A binder for this site on Cupin has to handle two kinds of chemistry at once. One part is a helix with exposed, oily side chains, while the rest is mostly loops that mix aromatic rings, charges and backbone groups available for hydrogen bonding.

The target sequence: MYRIIPLRMLRRTTGVMFDEMVPSDIPKIHGIDRVIHGPNSISPGPVEDSPIPVKRPWYMHPGQDDNLLVLQGTRYIDIFCPNTKTKASFIVSPEKVYKNDKLYFNGPAMVVWPAGIFHRIISGEEGSISVNFSTRTEKFDINDNFNIYNLCTTTGDYQLLRDGSEDQPDFSYKYPNEEIKTLFKDM

The starting design, a 67-residue minibinder with two helices joined by a loop: MSKEEKMKILKDTLELAIELYKQEEENVKYMIKNPKSATEKQLKGSIDNLKDIADLKVEAIERMKAL

Computed backbone of the complex, before any changes:
Amino acid sequence: MYRIIPLRMLRRTTGVMFDEMVPSDIPKIHGIDRVIHGPNSISPGPVEDSPIPVKRPWYMHPGQDDNLLVLQGTRYIDIFCPNTKTKASFIVSPEKVYKNDKLYFNGPAMVVWPAGIFHRIISGEEGSISVNFSTRTEKFDINDNFNIYNLCTTTGDYQLLRDGSEDQPDFSYKYPNEEIKTLFKDM
Amino acid sequence: MSKEEKMKILKDTLELAIELYKQEEENVKYMIKNPKSATEKQLKGSIDNLKDIADLKVEAIERMKAL
């Protein structure tokens, strides 16, 4: 269902923490995603345009493993395995991992869960910044990777609430073309 | 704004546009080779972006010639 991967501490000086993710700990990385959460953000957010509104829905990646590294702030993470009906809750910061309200690892670590595990996140009052090192399986498809589900943690039953592709932007990259063209007019 | 200041802005714009065109071109190639890693909307948007960046490059060059 889950594990942690400690980071290797390389330097500690006043105001500086320098840690290494050992590359062999994640043998194959297909994506490296920077994820910024504002204060008290909820991810995924509520889905209110369904027949029954859901305030705390879940992500599940059918074809992606997640290796989550919190760089700044705090993340409150719920995970659920539908096959075993097991749940765990984490509080993750740059230097500590709590599991089910108990200190689980007193150091920098990634929290890791495989494809098929339901997860949801709230960020603390200062927001949070993380990097996700993703491993994609043969089942990976971007069209369903960010689907949002209603989940019953008692039964393991779940249903699709929102097609994740609806939340994807039209462009991969931003380009400042119009801002630059305005500058040209002043020449 | 002086001719030198205008030229610097145009050269910086051209340099950035060249790099952004190259980046988007590689992204389009990646999406074509990996259709499960991109939506049709993003592919179309990236192709539209290539045209827009090319137009920006041309405009910067034309304005540099006119200084």
């Amino acid at each position: 269902m889950y594990r942690i991967i400690p980071l290797r501490m390389l330097r500690r000086t006043t105001g500086v923490m320098f840690d290494e993710m050992v590359p062999s700990d994640i043998p194959k990385i297909h994506g490296i995603d920077r994820v910024i959460h504002g204060p008290n953000s909820i991810s995924p957010g509520p889905v209110e345009d369904s027949p029954i509104p859901v305030k705390r829905p879940w992500y599940m990646h059918p074809g992606q493993d997640d290796n989550l590294l919190v760089l700044q702030g705090t993340r409150y993470i719920d995970i659920f395995c539908p096959n075993t009906k097991t749940k765990a809750s984490f509080i993750v910061s740059p230097e500590k991992v709590y599991k089910n309200d108990k200190l689980y690892f007193n150091g920098p670590a990634m929290v890791v869960w495989p494809a098929g595990i339901f997860h949801r996140i709230i960020s603390g009052e200062e927001g949070s910044i993380s990097v996700n090192f993703s491993t994609r399986t043969e089942k990976f498809d971007i069209n369903d990777n960010f689907n949002i589900y209603n989940l019953c943690t008692t039964t393991g039953d779940y249903q699709l609430l929102r097609d994740g592709s609806e939340d994807q932007p039209d462009f991969s990259y931003k380009y400042p073309n119009e801002e630059i063209k305005t500058l040209f007019k002043d020449m | 704004m002086s001719k030198e200041e205008k030229m610097k802005i145009l050269k910086d714009t051209l340099e950035l546009a060249i790099e952004l065109y190259k980046q988007e071109e590689e992204n389009v190639k990646y999406m074509i080779k990996n259709p499960k890693s991109a939506t049709e909307k993003q592919l179309k948007g990236s192709i539209d972006n290539l045209k827009d960046i090319a137009d920006l490059k041309v405009e910067a060059i034309e304005r540099m010639k006119a200084l």

All structures and outcomes here come from computation, not from experiment. Each variant is built on the best design so far, called the baseline, and every substitution is in the binder.

## Variant 1: I9->K

I9, in the binder's first helix, rests against the target's L183 and M187. Carrying I9->K, the design is probably a weaker binder than the baseline. No reliable bound structure emerges, but a charged side chain plausibly suits these nonpolar neighbors poorly.

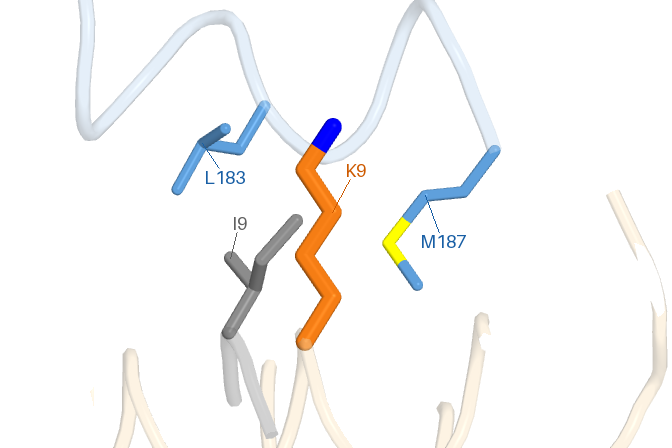
I9->K beside target L183 and M187, with the old side chain in gray, the new one in orange and target residues in blue. Throughout, dashed lines are the polar contacts of just the one model drawn; a bond that most other predictions lack is treated as absent in the text.

## Variant 2: S46->V

S46, in the second helix, only grazes the target's S172. When S46->V is modeled, it appears to impair binding. The binder's placement becomes uncertain, so it is only a guess that branched, nonpolar valine fits badly beside this loop.

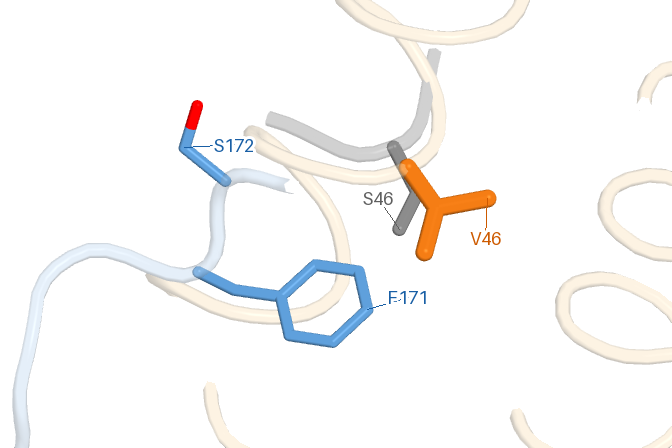
S46->V near target F171 and S172.

## Variant 3: T13->A

T13, in the first helix, lies against the target's I180 and F184. Grafting T13->A onto the baseline improves its predicted grip, and the substitution is kept.

Alanine hardly reaches either residue, but other contacts shift. Binder L16 meets target I180, N49 hydrogen-bonds to target N177, and N27 switches its hydrogen bond from target S172 to Y175, while some packing against the target's tyrosines is lost. Removing a hydroxyl and some bulk from an oily patch may let the helices settle better.

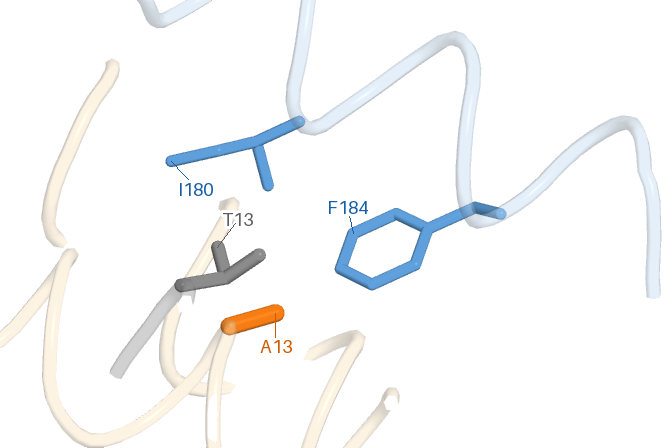
T13->A facing target I180 and F184.

## Variant 4: I9->M and S37->P

I9 contacts target L183 and M187, while S37, in the binder's loop, hydrogen-bonds to target R136. With I9->M and S37->P, the design is predicted to bind far more weakly than the baseline. There is no dependable structure to inspect. Methionine is more flexible than isoleucine, and proline removes a hydroxyl and constrains the backbone, so either or both could be responsible.

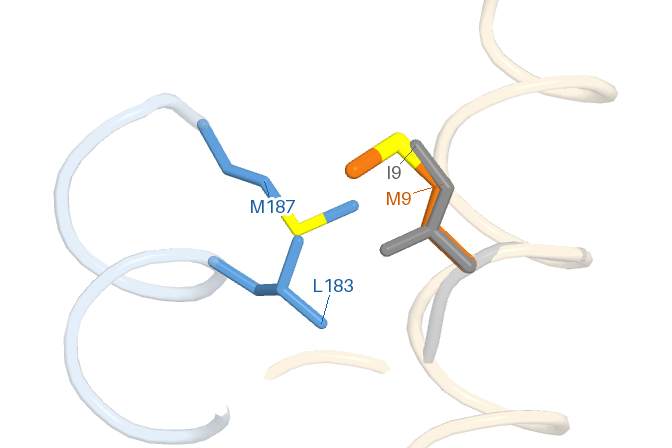
I9->M near target L183 and M187, with the variant laid onto the earlier design's pose.

## Variant 5: I9->F

I9->F puts an aromatic ring where isoleucine meets target L183 and M187. In the model, it appears to impair binding. Phenylalanine keeps both partners and adds target F184, so the contacts alone don't explain the loss. Shape may matter here as well as oiliness.

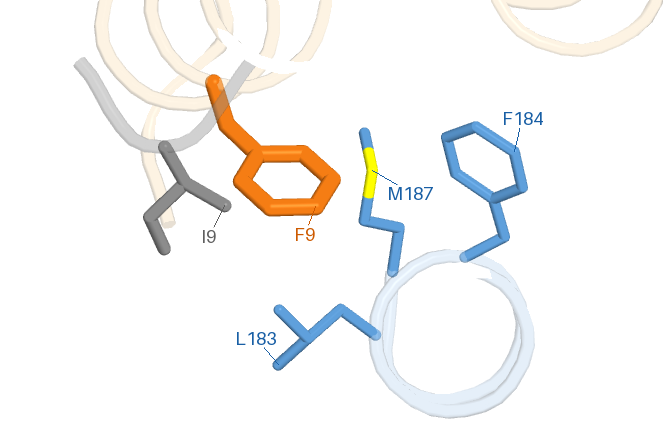
I9->F among target L183, F184 and M187.

## Variant 6: Q23->Y

In the baseline, first-helix Q23 leans on target Y175. Adding Q23->Y tightens the predicted hold on the target, making this the new baseline. The tyrosine lies against target Y173, and binder N27 moves its hydrogen bond from target Y175 back to S172. Contact between aromatic rings may supply the benefit.

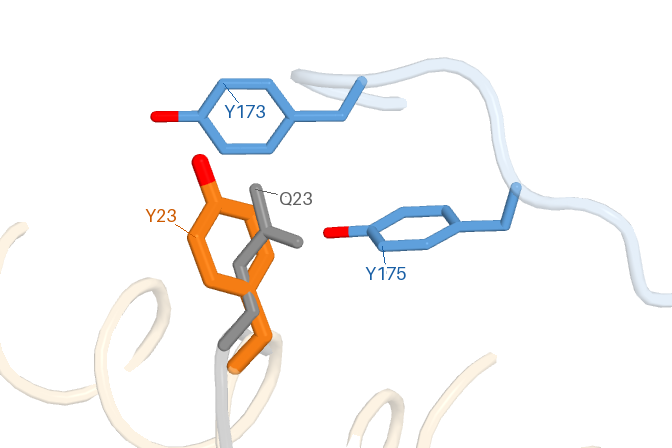
Q23->Y beside target Y173 and Y175.

## Variant 7: T39->Q

T39, in the binder's loop, skims target I142, N143, S165 and Q168. Carrying T39->Q, the design is expected to bind more weakly than the baseline.

Glutamine settles against I142 and Q168, and the backbones of binder A38 and E40 bond to N143. However, binder E24 loses its hydrogen bond to target Y175, and K41 loses its bond to target Q168 and its packing against D170. Accommodating a long polar side chain may cost more than it returns.

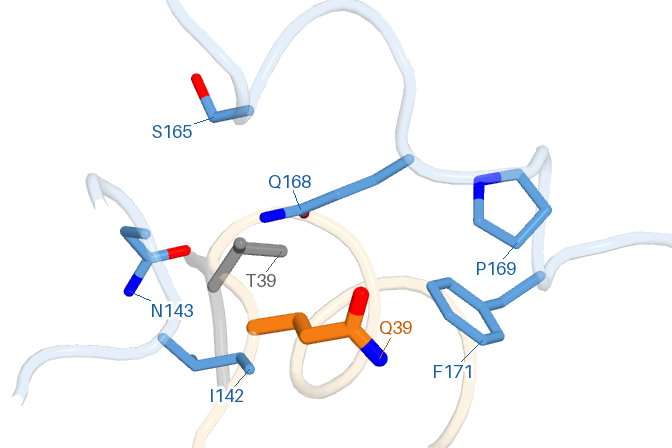
T39->Q with target I142, N143, S165, Q168, P169 and F171.

## Variant 8: A17->L and R63->L

First-helix A17 has no steady target contact. R63, late in the second helix, touches target F184 and hydrogen-bonds to its backbone. Modeled together, A17->L and R63->L appear to enhance binding, and both are carried forward.

L17 reaches target I180, which binder L16 and L56 relinquish, while L63 covers target F184 and M187. Binder A13 also closes on F184. Better nonpolar coverage of the target helix probably outweighs the lost hydrogen bond, though neither leucine can be credited alone.

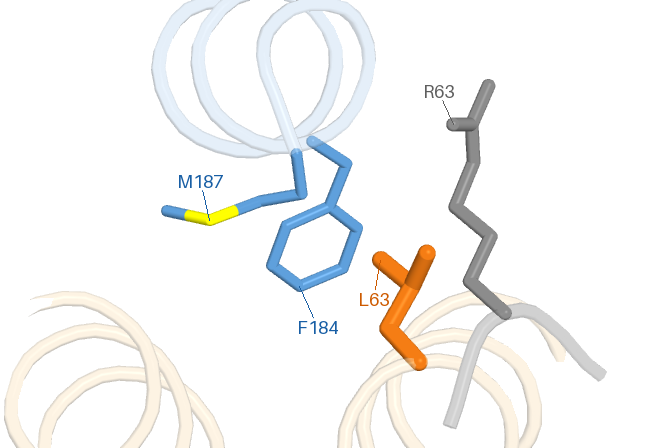
R63->L beside target F184 and M187.

## Variant 9: S37->E and D52->E

Loop residue S37 hydrogen-bonds to target R136, and second-helix D52 just brushes target N177 and K181. Grafting on S37->E and D52->E leaves the predicted grip about the same, so the baseline stays.

E37 forms a salt bridge with R136 and touches target F140. E52 bonds to N177 and pairs with K181, but also approaches the target's negative E178. That repulsion, plus the cost of stripping water from charges, may cancel the gains.

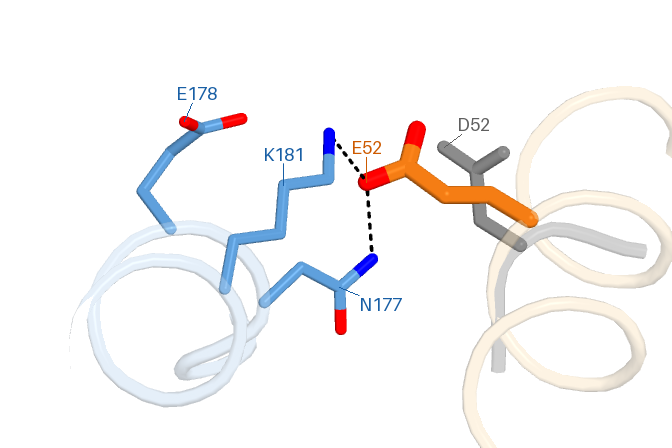
D52->E near target N177, E178 and K181.

## Variant 10: L63->E

L63 sits against target F184 and M187. With L63->E, the design is predicted to be a far weaker binder than the baseline. Glutamate makes only glancing contact with either, and binder A13 loses its packing against F184. This oily surface probably offers a carboxylate nothing in exchange for its water.

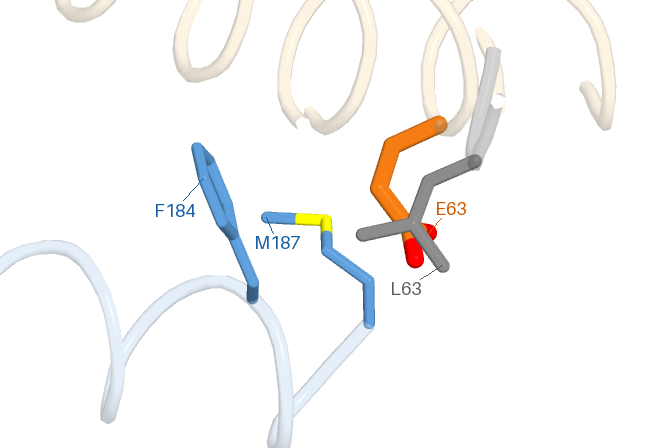
L63->E beside target F184 and M187.

## Variant 11: S37->E and E59->M

S37 bonds to target R136, and second-helix E59 rests on target F184. The modeled pair, S37->E and E59->M, appears to impair binding.

E37 again pairs with R136 and touches target F140, and M59 stays on F184. Elsewhere, binder N27 and N49 lose their hydrogen bonds to target S172 and N177. Those losses may explain the result, but neither substitution is tested alone.

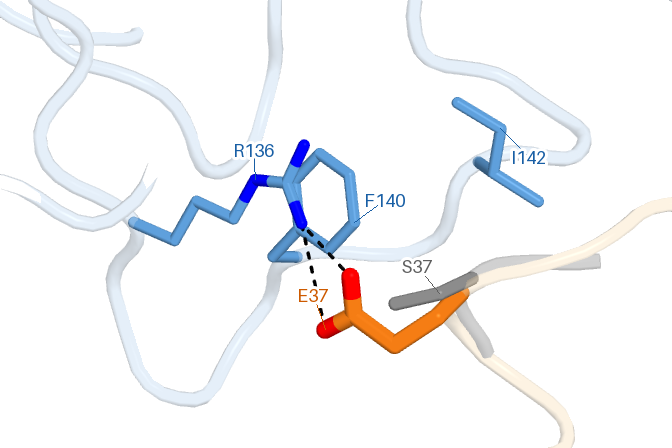
S37->E with target R136, F140 and I142.

## Variant 12: K36->W and K41->H

Loop residue K36 touches target D141 and shares a backbone hydrogen bond with I142. Second-helix K41 bonds to the backbone of target Q168. Introducing K36->W and K41->H loosens the computed grip.

W36 keeps the backbone bond and lies on target F140, whereas H41 loses the Q168 bond and merely grazes target D170. Binder S37 also releases target R136. Removing two lysines near target aspartates could weaken charge attraction, though their effects can't be separated.

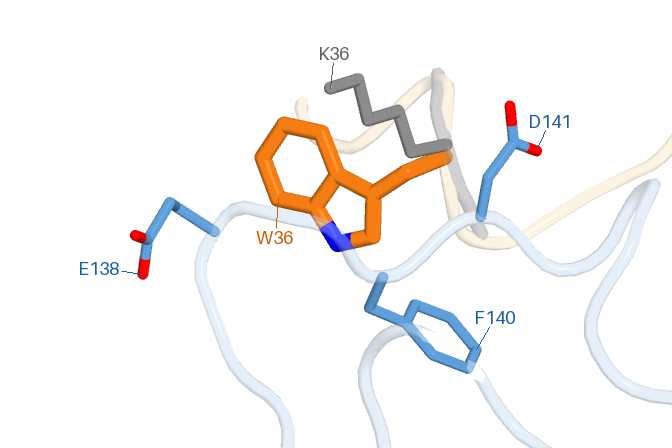
K36->W near target E138, F140 and D141.

## Variant 13: T39->I

In the current baseline, T39 rests against target Q168. Carrying T39->I, the design is predicted to bind more strongly, and it becomes the baseline.

Isoleucine contacts both target I142 and Q168. Binder K36 gains target F140, and A38 and Q42 gain hydrogen bonds to target N143 and S172, although S37 lets go of target R136. Glutamine at position 39 reaches the same partners, so isoleucine's advantage may be a compact, nonpolar shape that spares the contacts of binder E24 and K41.

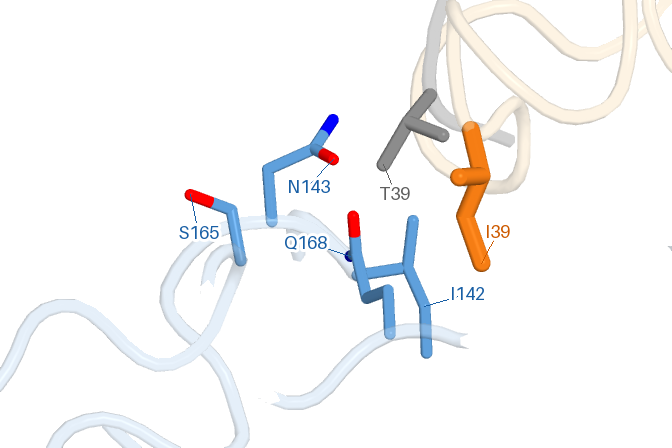
T39->I with target I142, N143, S165 and Q168.

## Variant 14: Q42->D

Second-helix Q42 lies along target F171 and S172, hydrogen-bonding to S172 and to the backbone of P169 and F171. When Q42->D is modeled, binding appears to suffer. Aspartate scarcely reaches F171, and binder N27 loses its bond to S172. Being shorter and lacking glutamine's hydrogen-bond donor, aspartate probably cannot sustain this network.

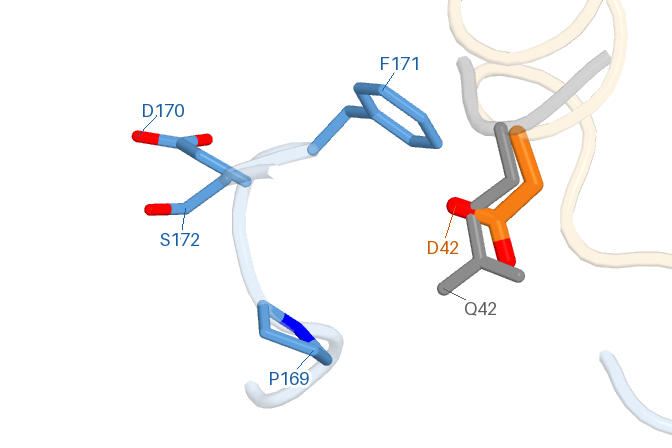
Q42->D beside target P169, D170, F171 and S172.

## Variant 15: L56->A

L56, in the second helix, nestles among target N177, K181 and F184. Putting L56->A into the baseline greatly loosens its predicted grip. Alanine only brushes target I180 and F184. Binder I9 and L63 lose packing against target L183 and F184 respectively, and N49 loses its bond to N177, suggesting that leucine's bulk seats this whole end of the binder.

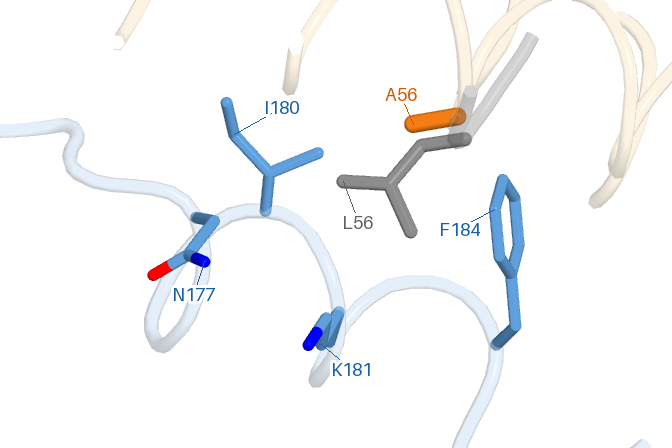
L56->A among target N177, I180, K181 and F184.

## What this target wants

The best design combines T13->A, A17->L, Q23->Y, T39->I and R63->L. Its modeled interface is confident, and it is predicted to bind far better than the start.

Its sequence: MSKEEKMKILKDALELLIELYKYEEENVKYMIKNPKSAIEKQLKGSIDNLKDIADLKVEAIELMKAL

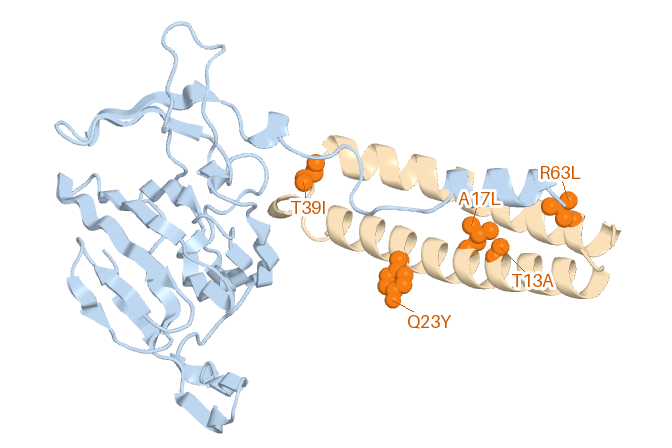
The final complex, with the target in pale blue, the binder in pale orange and side chains that differ from the start as orange spheres.

Against the target's helical patch of I180, L183, F184 and M187, the predictions favor fitted aliphatic side chains: isoleucine at binder position 9, small alanine at 13, and leucine at 56 and 63, accompanied by L10 and L17. They disfavor lysine or phenylalanine at 9, and especially a negative charge at 63 or loss of bulk at 56.

Along the target's loops, they favor compact, nonpolar isoleucine at binder position 39 and a glutamine at 42 that can bond to the target backbone. Tyrosine is preferred to glutamine at 23, although its ring contact does not persist in the final model. Binder E24, N27, K36, K41 and N49 supply further hydrogen bonds that look worth preserving. Added salt bridges or larger side chains bring no automatic predicted gain, particularly when existing bonds are lost along the way.